# Designing a minibinder for a YqcI/YcgG family protein

The target is a YqcI/YcgG family protein from Pseudomonadota.

Target sequence: MNGIVYTQSEIAKMQGWLGDMGRQILGRFNSDNAKQKALFPCLFARKAFAQGMVKFLPIVYMQDKAQYDLECFAQGLKNYLELAISAWDGKFNTAYPLLVVFEPVQGYSQTKDYQDIFVQALQYLIDNDEKSWVGEIPFNPNQEFWTMCFHGVQIFINVSHPNHHLRLSRNLCDTLILVINPRERFDVFAGDNEAGYAIREQIRKNIDNYDLIPRSPLLGHYQLGELEWVQYMLPVTNDEKSMQCPLSFERYYKK

Starting binder: VDYFFTRENIIKFTAKAQRDFRREYEEARREGDRRGARRARKKMRDSLNQFEFHMDIIEDAEQ

Computed backbone of the complex, before any changes:
Amino acid sequence: MNGIVYTQSEIAKMQGWLGDMGRQILGRFNSDNAKQKALFPCLFARKAFAQGMVKFLPIVYMQDKAQYDLECFAQGLKNYLELAISAWDGKFNTAYPLLVVFEPVQGYSQTKDYQDIFVQALQYLIDNDEKSWVGEIPFNPNQEFWTMCFHGVQIFINVSHPNHHLRLSRNLCDTLILVINPRERFDVFAGDNEAGYAIREQIRKNIDNYDLIPRSPLLGHYQLGELEWVQYMLPVTNDEKSMQCPLSFERYYKK
Amino acid sequence: VDYFFTRENIIKFTAKAQRDFRREYEEARREGDRRGARRARKKMRDSLNQFEFHMDIIEDAEQ
């Protein structure tokens, strides 16, 4: 409960809501389950599952406070990042991904609910970070090369929720999930070179084969230095409007 | 249908990247640019780790 990170094998055998959600997620990544369906698009996720590498951080809903335990989120993410950075030797088999699993709650299941908790979770990290923002990364999320940072680490976040009835690649289980990785791993394995473009193109085509909706136009621009924050939580349709980042970075602008 | 890249293409891409980054490293060393030399060496290492990842994926698909 206090930011405990569970292993893939622990989750696979666990009882209760966390085990139920974890097995749905792992089932998505398991290539053996795709006998009659397209494979899950993310090559990194499928490979991490095959090697038993997936890590899980549960976030409990506190009934008495009517809110998720975001202190547990921040502490668990800090613990994960410390472990993940020290353990990674540059190879894929030490590049453990984190799946943050929010407890499913009756009455907290609309798309807007998931959007609100995602924003609240990231705002909590911004407001409660014990380390400085990464020095070369801008504070303004609308600037080129901006990435979310926490605990001195650049991270990439992929958001999944069950109201993605068409964008199935963003629907891992019956609750809100944040898939979090230190960003450098993608800079290495899907880097800005011909081999990295090949991996990115393969994932793109895998998405086109897996989803019931054309790939989001927000993703189509990432190769040109487009905004990263809009890619974290994609709309359920491709009819997106002009977007404003809901996060506040005022603490970093003040001296 | 898993992959659009071939073993031969990935070997070729990696060999080219290694040559390019080795040249970058040697230039930085000649100019006394220690940070540039460290960056180039990191690029060479990252490219080999990327190659290993690609070969692993290709080998998995061949099973």

Every structure and change in binding described here is predicted by computer, with nothing measured at the bench.

## The first helix and the middle of the second

Problem: What happens when F13->L puts a smaller hydrophobic side chain on the binder's first helix?

Solution: Predicted affinity holds about level, so the starting design remains the incumbent, the best so far. Leucine rests against target E194 and A195 just as phenylalanine does, suggesting that this contact does not require a ring.

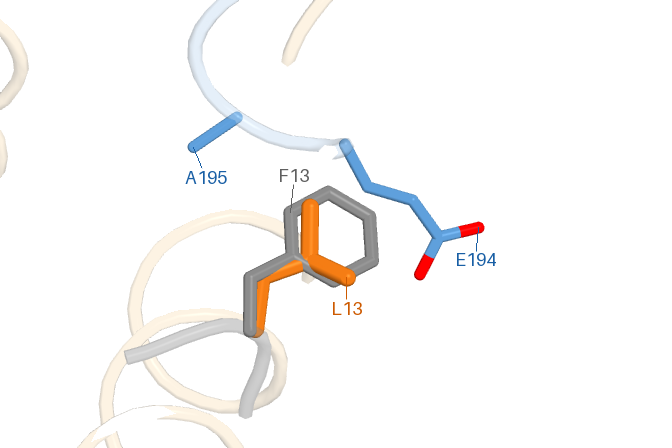
F13->L, with the old side chain in gray, the new one in orange, and target E194 and A195 in blue. The close-ups each come from a single predicted structure, whose polar contacts are dashed; a bond that most other predictions lack is treated as absent in the text.

Problem: How do Q50->H and H54->I fare together on the second helix?

Solution: Predicted affinity falls sharply. In the incumbent, binder Q50 hydrogen-bonds to target N193 and the F189 backbone, while binder H54 bonds to the backbone of target A195. The mutant cannot be placed reliably on the target. Isoleucine has no hydrogen-bonding side chain and histidine is less flexible than glutamine, so either replacement could be responsible.

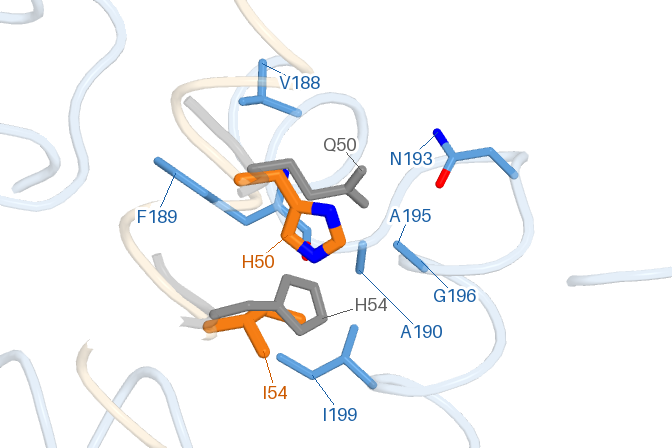
Q50->H and H54->I near target F189, N193, A195 and I199.

Problem: What about Q50->M alone?

Solution: The calculation favors it, and this mutant becomes the incumbent. Methionine gives up glutamine's hydrogen bonds but still lies against target F189 and also reaches A195, so nonpolar contact may compensate. The binder's N-terminal loop rearranges too, which may contribute: its Y3 leaves target Q202 for E194, Y197 and A198, and its F4 draws away from target Q202 and K205.

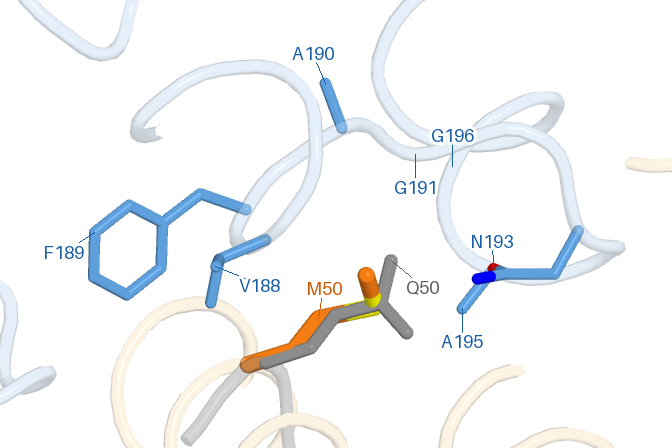
Q50->M among target V188, F189, N193 and A195.

## Position 53 and the supporting helix

Problem: Suppose F4->L in the loop accompanies F53->Y in the second helix. Which way does the prediction go?

Solution: The pair is strongly disfavored, and no trustworthy bound arrangement emerges. Binder F4 only grazes target A198, whereas binder F53 nestles among target F44, K47, F92, F189 and I199. Adding a hydroxyl to that largely hydrophobic pocket is a plausible cause, though the loop replacement cannot be excluded.

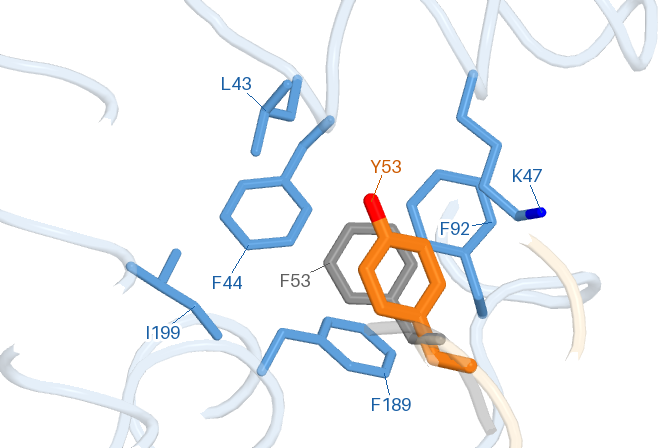
F53->Y with target F44, K47, F92, F189 and I199.

Problem: And if F53->L is paired with F21->Y on the first helix?

Solution: Predicted affinity rises, and both replacements are carried forward. Binder L53 keeps the target's aromatic trio of F44, F92 and F189 while letting go of K47 and I199; binder I57 also loses touch with target K47. The new Y21 brushes target N193, where phenylalanine had no lasting partner. Leucine may fit the pocket more comfortably, or tyrosine may suit its polar neighbor, but their contributions cannot be separated.

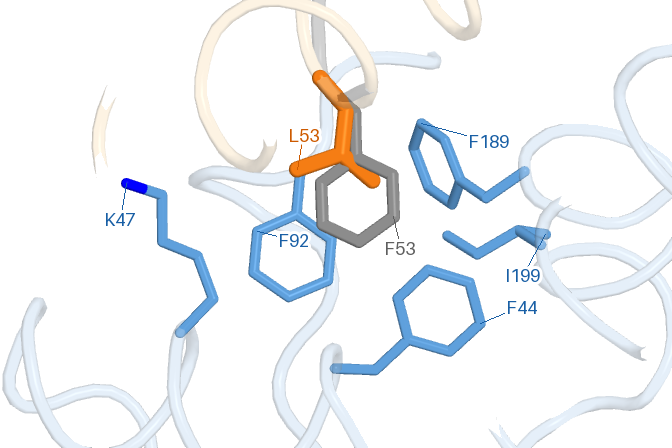
F53->L with target F44, K47, F92, F189 and I199.

Problem: Back on the first helix, what does F13->M do?

Solution: It brings a large fall in predicted affinity. Methionine meets target E194 and A195, as phenylalanine does and leucine did earlier, so the contacts do not explain the loss. Side chains with the same neighbors need not be interchangeable.

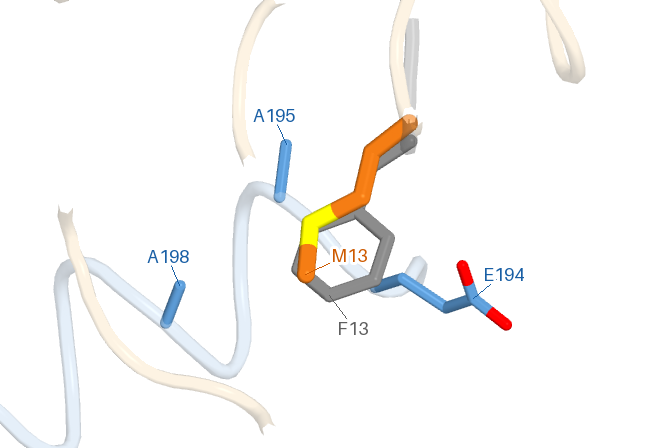
F13->M beside target E194, A195 and A198.

Problem: What follows from placing a tyrosine on each helix, with F13->Y and E52->Y?

Solution: The calculation shows no real preference, and the incumbent stays. Binder Y13 retains target E194 and A195 and adds A198, while binder M50 picks up target A190. Meanwhile, target K91 loses both its salt bridge to binder E52 and its hydrogen bond to binder N49. Gains and losses may cancel, or each may matter little.

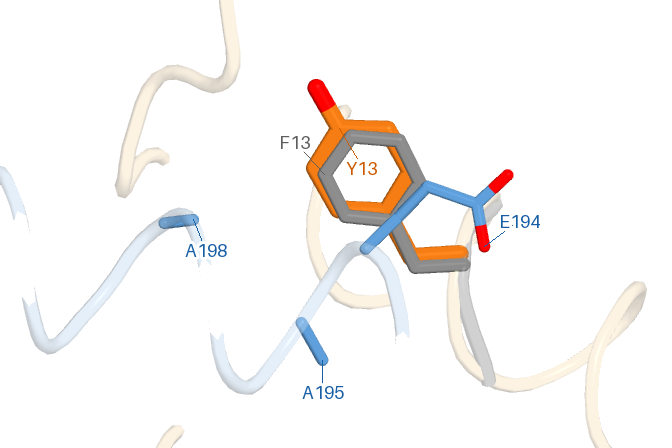
F13->Y beside target E194, A195 and A198.

Problem: How does the binder respond to I10->M in the first helix plus D46->G in the second?

Solution: Predicted affinity drops steeply, leaving the mutant's placement uncertain. In the incumbent, binder I10 leans on target A195 and binder D46 on target V188. Glycine removes the side chain at 46 and tends to loosen helices, while methionine changes the shape at 10. Either could unsettle the fit.

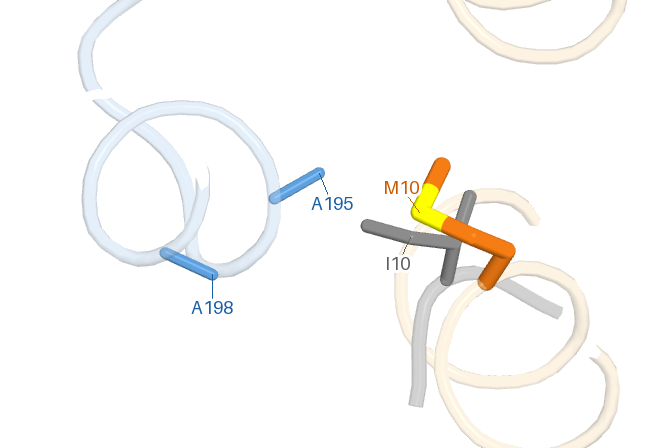
I10->M next to target A195 and A198.

Problem: What if I10->V shortens one side chain while L53->R lengthens another and gives it a charge?

Solution: The calculation heavily disfavors this mutant and finds no dependable complex. Valine might weaken the contact that binder I10 makes with target A195. The likelier culprit, although it is not tested alone, is arginine, which would bring a charge among target F44, F92 and F189.

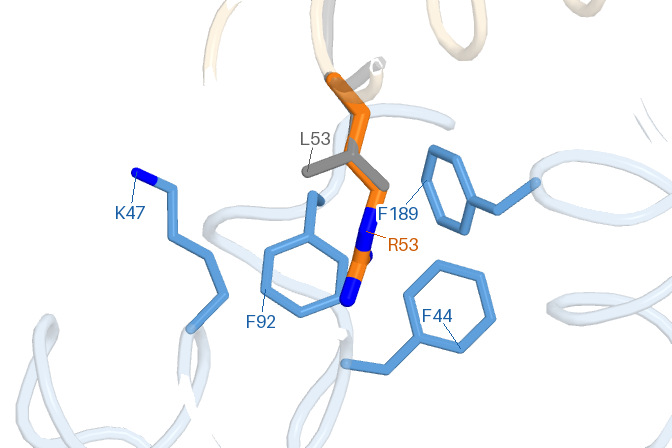
L53->R, overlaid on the earlier design's pose, with target F44, K47, F92 and F189.

## The N-terminal loop and the polar contacts

Problem: Where does F4->D in the loop lead when M50->Q also restores the original glutamine?

Solution: Predicted affinity goes up, making this the new incumbent. Binder F4 only skimmed target A198 and K205, but D4 forms a salt bridge with that lysine. Binder Q50 keeps target F189 and exchanges methionine's contacts with V188 and A195 for hydrogen bonds to N193 and the A190 backbone. Binder Y21 now bonds to target N193 as well.

Methionine was favored at 50 earlier, so the surroundings may matter. Glutamine might work better with Y21 present, or the new salt bridge might outweigh a cost of restoring it.

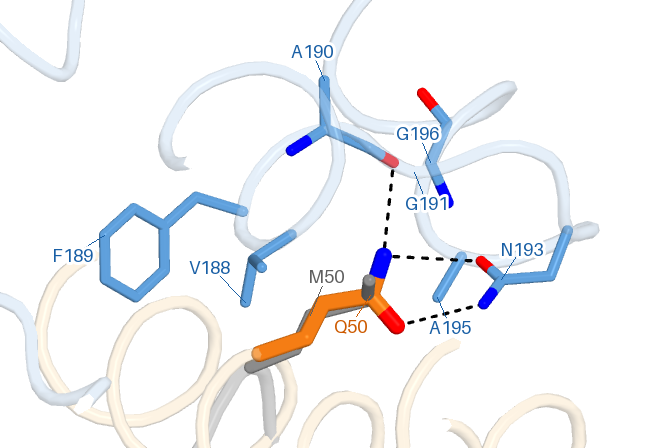
M50->Q among target F189, A190, N193 and A195.

Problem: Does it matter if E52->D shortens an acidic side chain on the second helix?

Solution: Predicted affinity is essentially unchanged, and E52 is retained. Glutamate forms a salt bridge with target K91, which the shorter aspartate scarcely reaches. That bridge therefore seems to contribute little, consistent with the earlier mutant carrying tyrosine here.

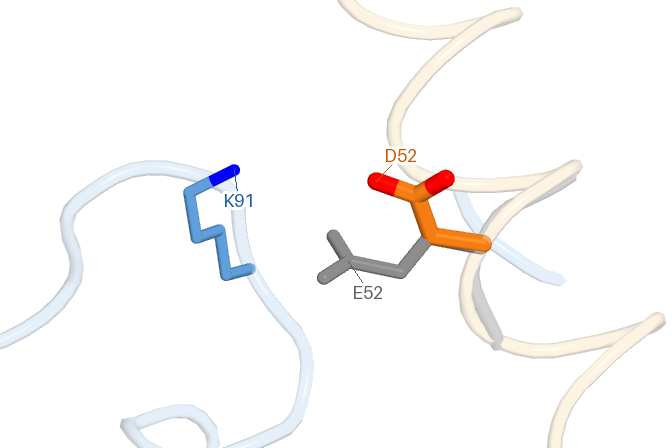
E52->D beside target K91.

Problem: What comes of F5->V in the loop together with Q50->L?

Solution: Predicted affinity falls a long way, and the binder shifts on the target. Binder F5 lay across target A198, I199 and Q202, but valine finds no stable contact. Binder L50 still meets target F189, without glutamine's hydrogen bonds. The salt bridge from binder D4 to target K205 breaks, binder Y3 moves from target E194 and Y197 to L43 and Q202, and binder V1 reaches target N209.

Since nonpolar methionine was acceptable at 50, lost hydrogen bonds may not be the whole explanation. The missing ring at 5 or leucine's branched shape could also be to blame.

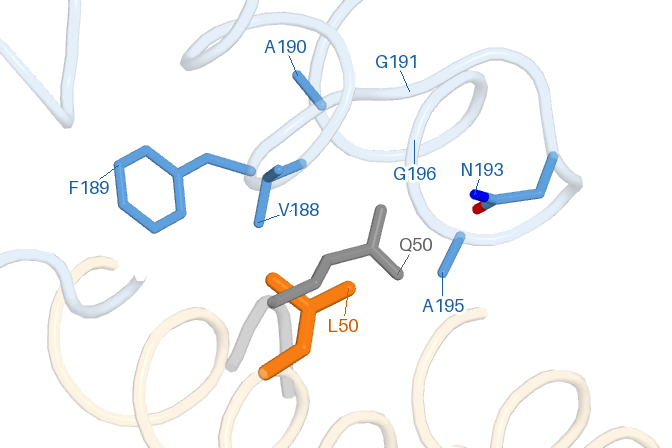
Q50->L among target F189, A190, N193 and A195.

Problem: How does the calculation treat Y3->V in the loop with H54->M in the second helix?

Solution: It disfavors the pair. Binder Y3 rested on target E194 and Y197, whereas valine only just reaches A198. Binder M54 preserves histidine's contacts with target A195 and I199 but lacks its hydrogen bond to the F189 backbone. Binder Q50 switches its backbone bond from target A190 to F189, and binder N49 settles against target K91. These adjustments apparently fail to offset the loss of the tyrosine ring, the histidine's bond, or both.

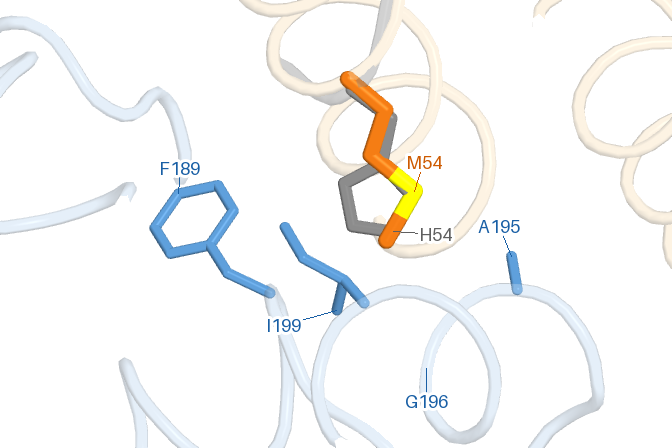
H54->M with target F189, A195, G196 and I199.

## Along the second helix and out to the chain ends

Problem: What is the effect of K42->R, which exchanges one positive side chain for another on the second helix?

Solution: Predicted affinity hardly moves, so the incumbent stands. Binder K42 forms a salt bridge with target E184, while arginine has no consistent partner. Keeping the charge does not guarantee keeping the bridge, and this one appears dispensable.

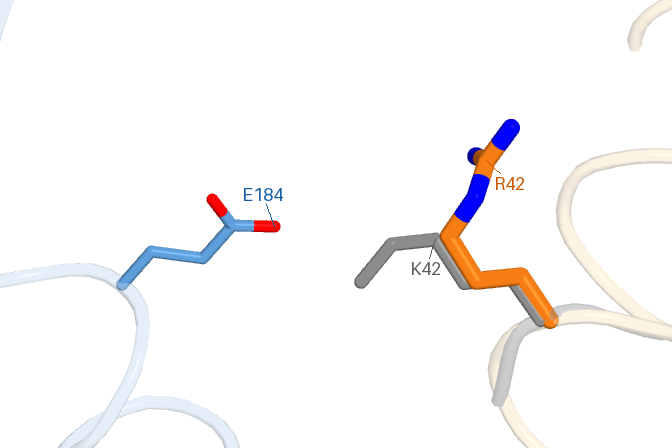
K42->R and target E184.

Problem: What about E26->R on the first helix, combined with A61->M near the end of the second?

Solution: The mutant is neither favored nor disfavored, and it is not kept. Binder position 26 makes no persistent contact with either charge. Binder M61 glances off target Q202, where alanine had no partner, and binder D56 loses its close packing with target K47. Both replaced positions seem peripheral.

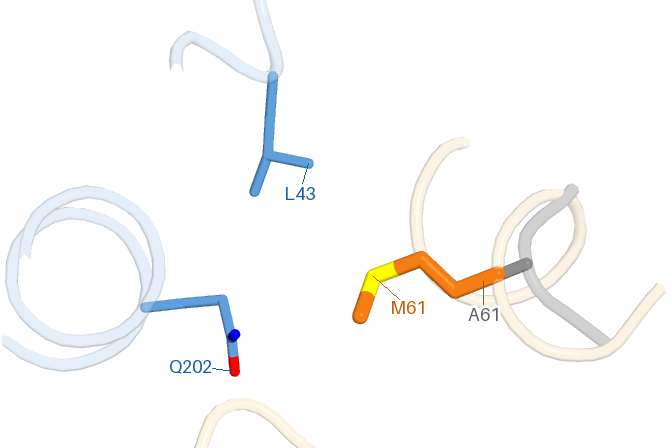
A61->M with target L43 and Q202.

Problem: How does L53->K fare as a lone replacement?

Solution: Predicted affinity plunges, and the calculation cannot settle on a bound position. Leucine offered a nonpolar surface to target F44, F92 and F189. Lysine would probably have to bury its charge there, near the target's own positive K47. This time the loss belongs to position 53 alone, which strengthens the suspicion about arginine.

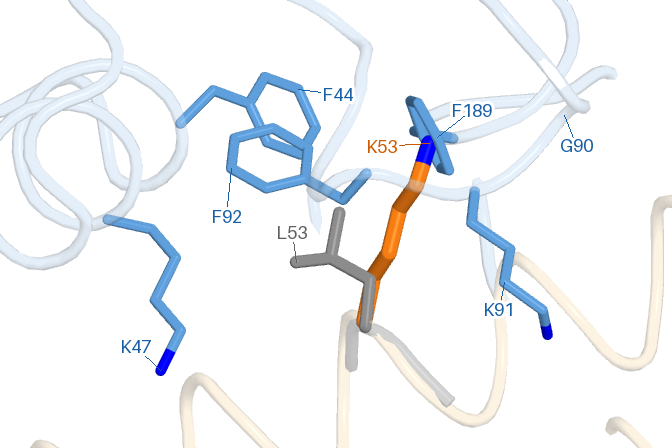
L53->K, overlaid on the earlier design's pose, with target F44, K47, F92 and F189.

Problem: What do V1->M and A61->Q do at opposite ends of the binder?

Solution: They leave predicted affinity about where it was, and neither is adopted. Binder position 1 loses a faint contact with target E194, and binder Q61 gains a faint one with target L43. Such light touches appear to count for little.

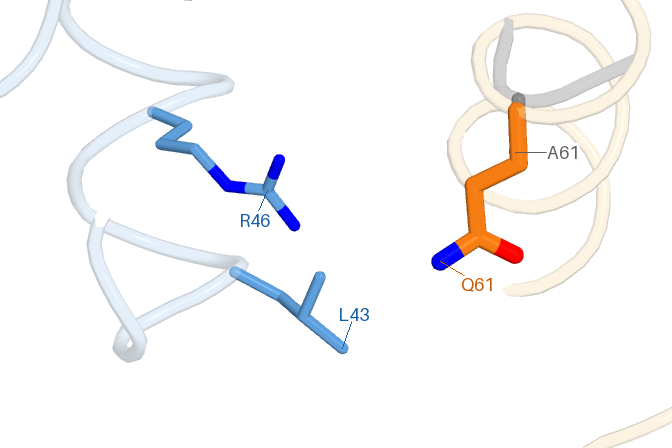
A61->Q with target L43 and R46.

## The interface as a whole

The best design carries F4->D, F21->Y and F53->L, with glutamine back at position 50. Its predicted affinity is far above that of the starting binder, and its interface is modelled with confidence.

Final binder: VDYDFTRENIIKFTAKAQRDYRREYEEARREGDRRGARRARKKMRDSLNQFELHMDIIEDAEQ

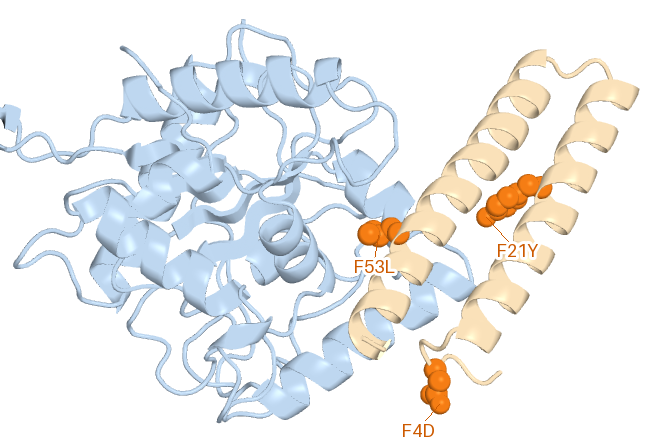
The final complex, with the target in pale blue, the binder in pale orange and side chains that differ from the start as orange spheres.

The predictions favor a hydrophobic, uncharged side chain at binder position 53, facing target F44, F92 and F189. Leucine fills this role in the best design. Beside it, they favor a combination of hydrogen-bonding residues: binder Q50 and H54 engage the target backbone at A190 and F189, and binder Q50 and Y21 share target N193. Methionine is also favored at 50 in an earlier setting.

Along the target helix from E194 to K205, the favored design presents rings at binder positions 3, 5 and 13, isoleucine at 10, and an acid at 4 opposite target K205. Leucine or tyrosine appears tolerable at 13. Binder D56 and D60 pair with target K47, though neither is varied. The salt bridges from binder positions 42 and 52 seem optional, and positions 1, 26 and 61 accept the replacements tried.

The clearest things to avoid, according to the calculation, are lysine at 53 and methionine at 13, each strongly disfavored alone. Evidence from paired replacements also argues, less conclusively, against arginine or tyrosine at 53, histidine or leucine at 50, nonpolar substitutes for H54, valine at 3 or 5, methionine or valine at 10, and glycine at 46.